A tryptophan sits in a short helix of the target, an FAD/NAD(P)-binding protein from Bacteroides, near a strand whose backbone is open to pairing. The binder is an 87-residue miniprotein. Every structure and binding effect described here is a computed prediction, not a measurement.

Target sequence: MNEQSNIYLPHLMVIEKITHEAPGVKTFRLKFKDEKEGEAFHFKAGQFGEYSAFGEGESTFCIASSPTRKGYIECTFRQAGRVTTGLAKLEEGATVGFRGPFGNTFPLDEWKGKNLLFVAGGIALPPMRCVIWNALDRREDFKDITIVYGAKSVNDLVYKEELKEWENRPDVNLITTVDPGGRDSRLDRKGRFCTFSA

Starting binder: MSFEIKKLELDVDSDSDDEEEQIKYILFDDDDDDDLSPEERKERREANKEALKIYRELKKQGKKVVELYAVVDANEDGLRSNLFVLE

At the start, the binder's third strand pairs with target N115, L117 and V119. Its helix lies alongside, while its other strands cover target F48, F106 and the tryptophan, W111. Mutations always refer to the binder.

## Round 1: E67F

E67F, compared with the starting design, produces much looser predicted binding. E67 hydrogen-bonds to target W111, despite lying near the like-charged target E110. Phenylalanine cannot make that bond and instead meets target L117 and V119 in a shifted pose, with binder Y69 leaving target P107 and W111. The glutamate may help hold the binder in register, and it stays.

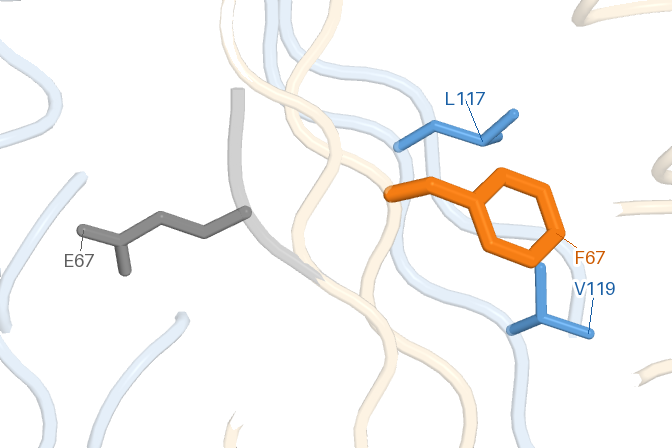
E67F near target L117 and V119, with the old binder laid onto the new pose; the old side chain is gray, the new one orange and target residues blue. Throughout, dashed lines are the polar contacts of just the one model drawn; only those that persist from model to model count as bonds in the text.

## Round 2: A47V

Upon A47V, the complex is predicted to form more readily. The helix's alanine only grazes the target, whereas valine rests against target A120 and G150, and binder E43 gains a hydrogen bond to the backbone of target G122. Valine's extra methyl groups probably fill space left by these small residues. This becomes the best design so far.

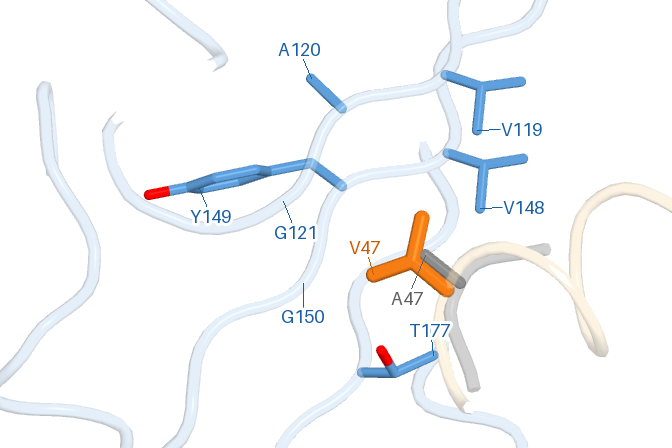
A47V among target V119, A120, G121, V148 and G150.

## Round 3: V71A and S81W

With V71A and S81W included, the binder is expected to track the best design so far closely. Alanine gives up valine's contacts with target F106, P127 and M128. Tryptophan covers those same residues, along with target A120 and A124, so one mutation may offset the other. Neither is kept.

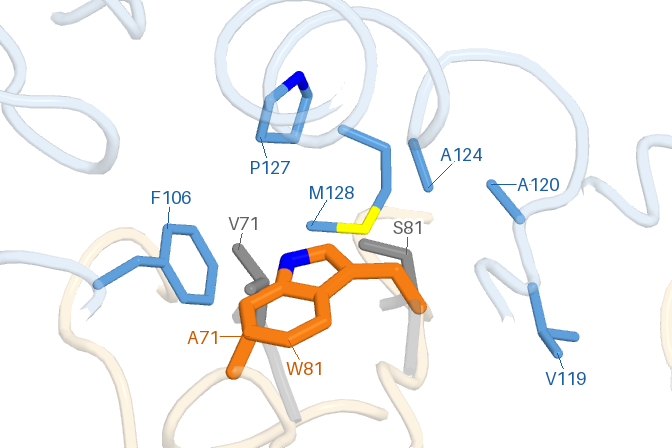
S81W and V71A beside target F106, A120, A124, P127 and M128.

## Round 4: N48H and L86E

For N48H with L86E, predicted affinity declines from the best design so far. Binder position 48 only brushes target V119 either way. E86 keeps the backbone pairing with target N115 but loses leucine's packing there, and binder I54 leaves target L117. A charge may suit this strand edge poorly, though the two mutations cannot be separated. Both are dropped.

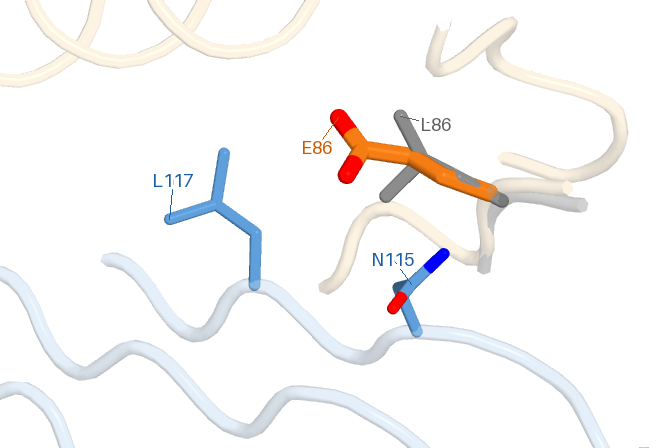
L86E beside target N115 and L117.

## Round 5: E40V and N82I

E40V and N82I render the binder less potent in the prediction. V40 loses the salt bridge to target R78, while I82 retains the backbone bond to target V119. The pose shifts, and binder E43 loses its hydrogen bonds to the backbone of target G122 and K152. Either mutation could be responsible, and neither is kept.

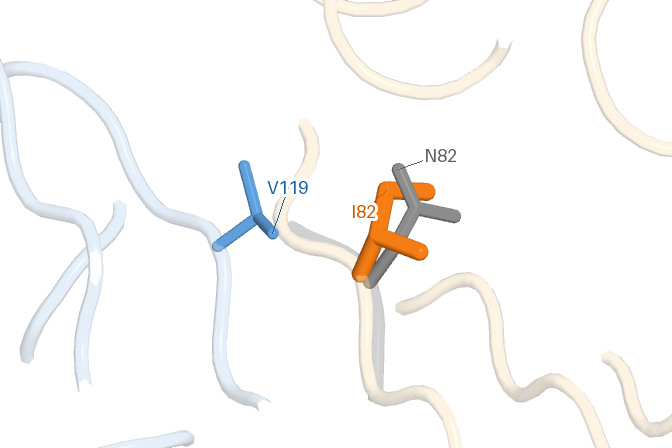
N82I next to target V119.

## Round 6: E76A and L79M

The E76A, L79M mutant should, by prediction, bind more avidly than the best design so far. In this loop, A76 trades a salt bridge with target R78 and contact with target I123 for packing on target A124. Flexible methionine settles on target G121, where leucine only skimmed target I123 and A124. Binder D77 now lies against target R78, and binder N75 against target F61. The loop seems to fit more snugly, and both mutations are carried forward.

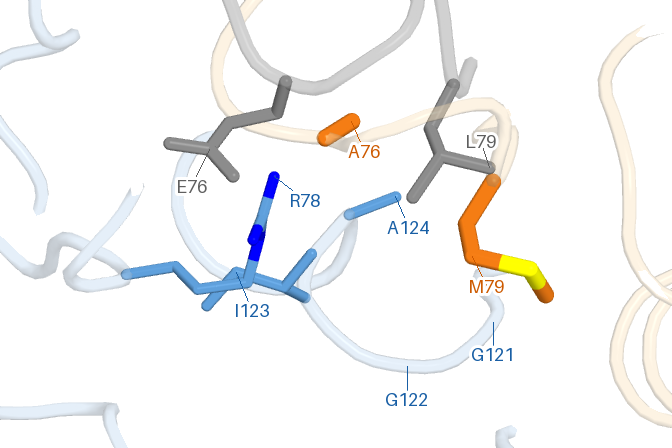
L79M and E76A near target R78, G121, I123 and A124.

## Round 7: F3W and E67Q

F3W with E67Q, compared with the best design so far, produces looser predicted binding. Tryptophan keeps phenylalanine's contacts with target F48, C62 and P127 and adds target G46. Glutamine removes the like-charge pairing with target E110 but also loses the bond to target W111, which binder Y69 picks up. The loss echoes round 1, although W3 may contribute. Both are discarded.

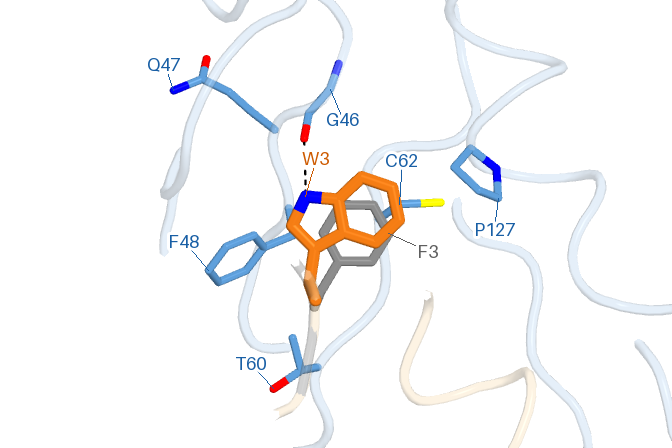
F3W among target G46, F48, C62 and P127.

## Round 8: M79S and S81M

Upon M79S and S81M, the modelled complex forms less readily. Short S79 loses the contact with target G121. M81 gains target P127 but leaves target A124, as does binder A76. The pair plausibly unsettles the loop's fit, and is not kept.

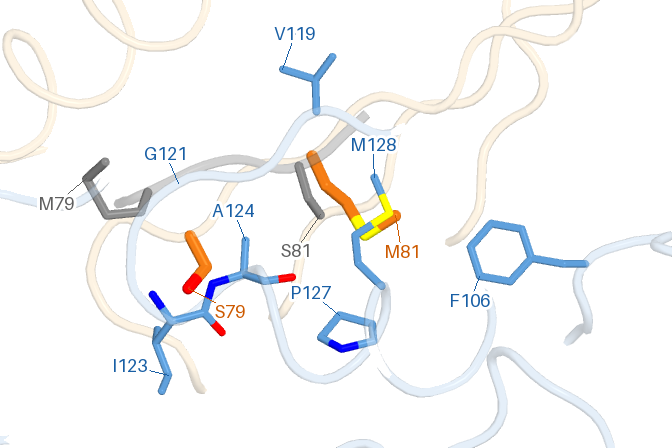
S81M and M79S near target G121, A124, P127 and M128.

## Round 9: F3Y

With F3Y included, the binder is predicted to keep pace with the best design so far. The ring still sits on target F48, C62 and P127, and tyrosine adds a hydrogen bond to the backbone of target G46. That bond may merely replace one to water. F3 stays.

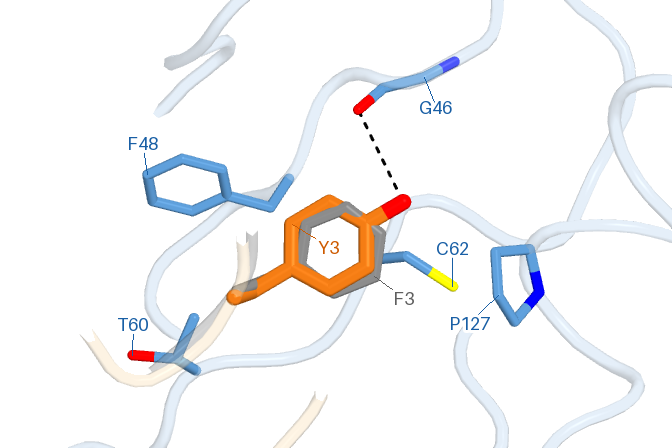
F3Y beside target G46, F48, C62 and P127.

## Round 10: N82Y and L86F

For N82Y with L86F, computed affinity shows no real departure from the best design so far. Both keep their backbone pairing. Y82 adds packing on target V119, and F86 packs on target L117 instead of target N115. The strand appears to tolerate these rings without profiting, and neither is adopted.

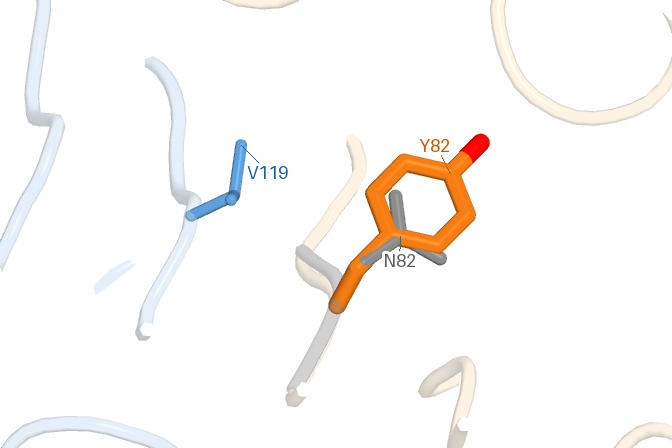
N82Y against target V119.

## Round 11: F3Y and R44M

F3Y and R44M leave the binder neither more nor less potent in the prediction. Y3 keeps the usual ring contacts, this time without the hydrogen bond. M44 reaches target G121, whereas arginine had no lasting partner, but the added contact brings no evident gain. Neither is kept.

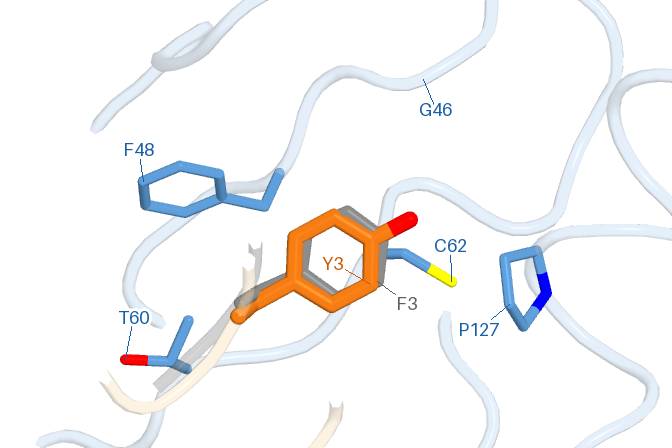
F3Y near target F48, C62 and P127.

## Round 12: F3Y and N82Y

The F3Y, N82Y mutant is predicted to bind much as the best design so far does. Y3 again bonds to the backbone of target G46, and Y82 lies on target V119. Contacts elsewhere are both gained and lost, perhaps cancelling out. The design stays unchanged.

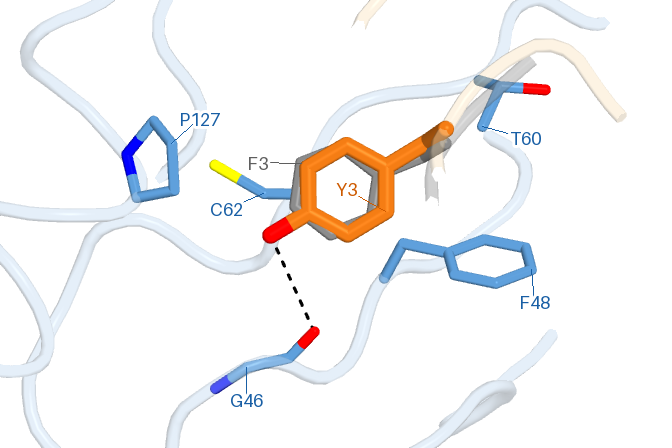
F3Y with target G46, F48, C62 and P127.

## Round 13: F3Y and D77E

F3Y with D77E, compared with the best design so far, produces equivalent predicted binding. Y3 packs as phenylalanine does, and the longer E77 preserves both the packing and the salt bridge with target R78. These conservative mutations are not carried forward.

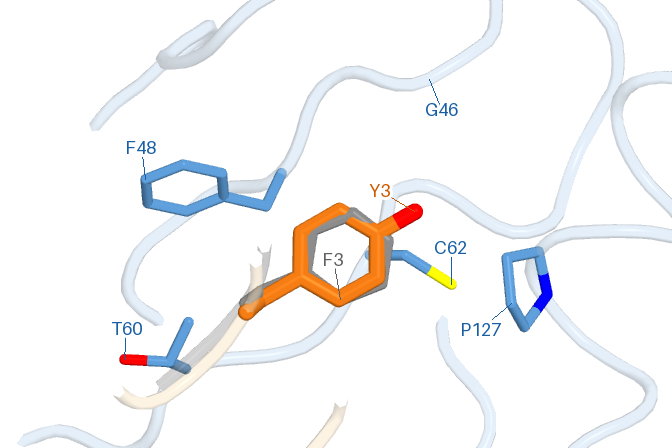
F3Y alongside target F48, T60, C62 and P127.

## Round 14: D77E and N82Y

Upon D77E and N82Y, the complex is expected to form about as readily. E77 again pairs with target R78 and Y82 covers target V119, while binder R80 loses its backbone bond to target G121. The exchange appears roughly even, and neither mutation is kept.

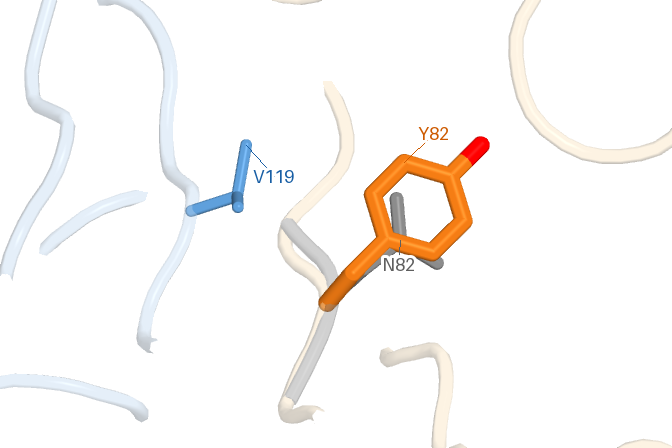
N82Y beside target V119.

## Round 15: D77M and R80H

With D77M and R80H included, the binder is predicted to stay level with the best design so far. M77 still lies on target R78 but has no charge for a salt bridge. H80 loses the backbone bond to target G121 and only skims the surface. The contacts do not explain why these losses cost so little. Both mutations are set aside.

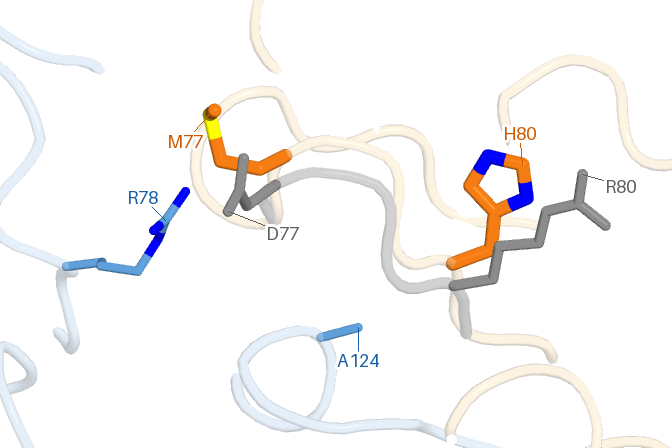
R80H and D77M near target R78 and A124.

## What the target wants

The best design overall comes from round 6 and carries A47V, E76A and L79M. It is predicted to bind far better than the starting design, with a confidently modelled interface.

Final binder: MSFEIKKLELDVDSDSDDEEEQIKYILFDDDDDDDLSPEERKERREVNKEALKIYRELKKQGKKVVELYAVVDANADGMRSNLFVLE

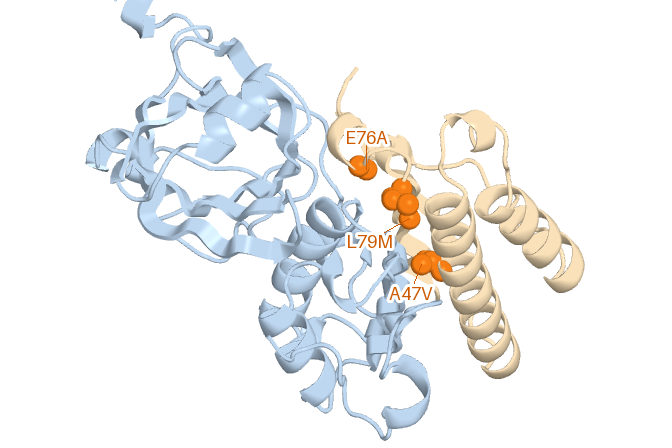
The whole final complex, with the target pale blue, the binder pale orange and side chains that differ from the start as orange spheres.

The predictions favor a binder strand whose positions 82, 84 and 86 pair with the backbone of target V119, L117 and N115. Between them, hydrophobic L83 and V85 cover target W111 and its neighbours. Binder position 3 suits phenylalanine or tyrosine over target F48, C62 and P127, and position 67 favors glutamate bonded to target W111.

The predicted gains come from modest nonpolar side chains near the target's small residues: valine at binder position 47 by target G150, and alanine at 76 together with methionine at 79, by target A124 and G121. Extra aromatic bulk on the pairing strand brings no predicted gain, and a charge at binder position 77 appears optional.

The predictions argue most clearly against E67F. They also disfavor the pairs that contain E67Q, L86E, M79S or E40V, though each of those shares the blame with its partner mutation.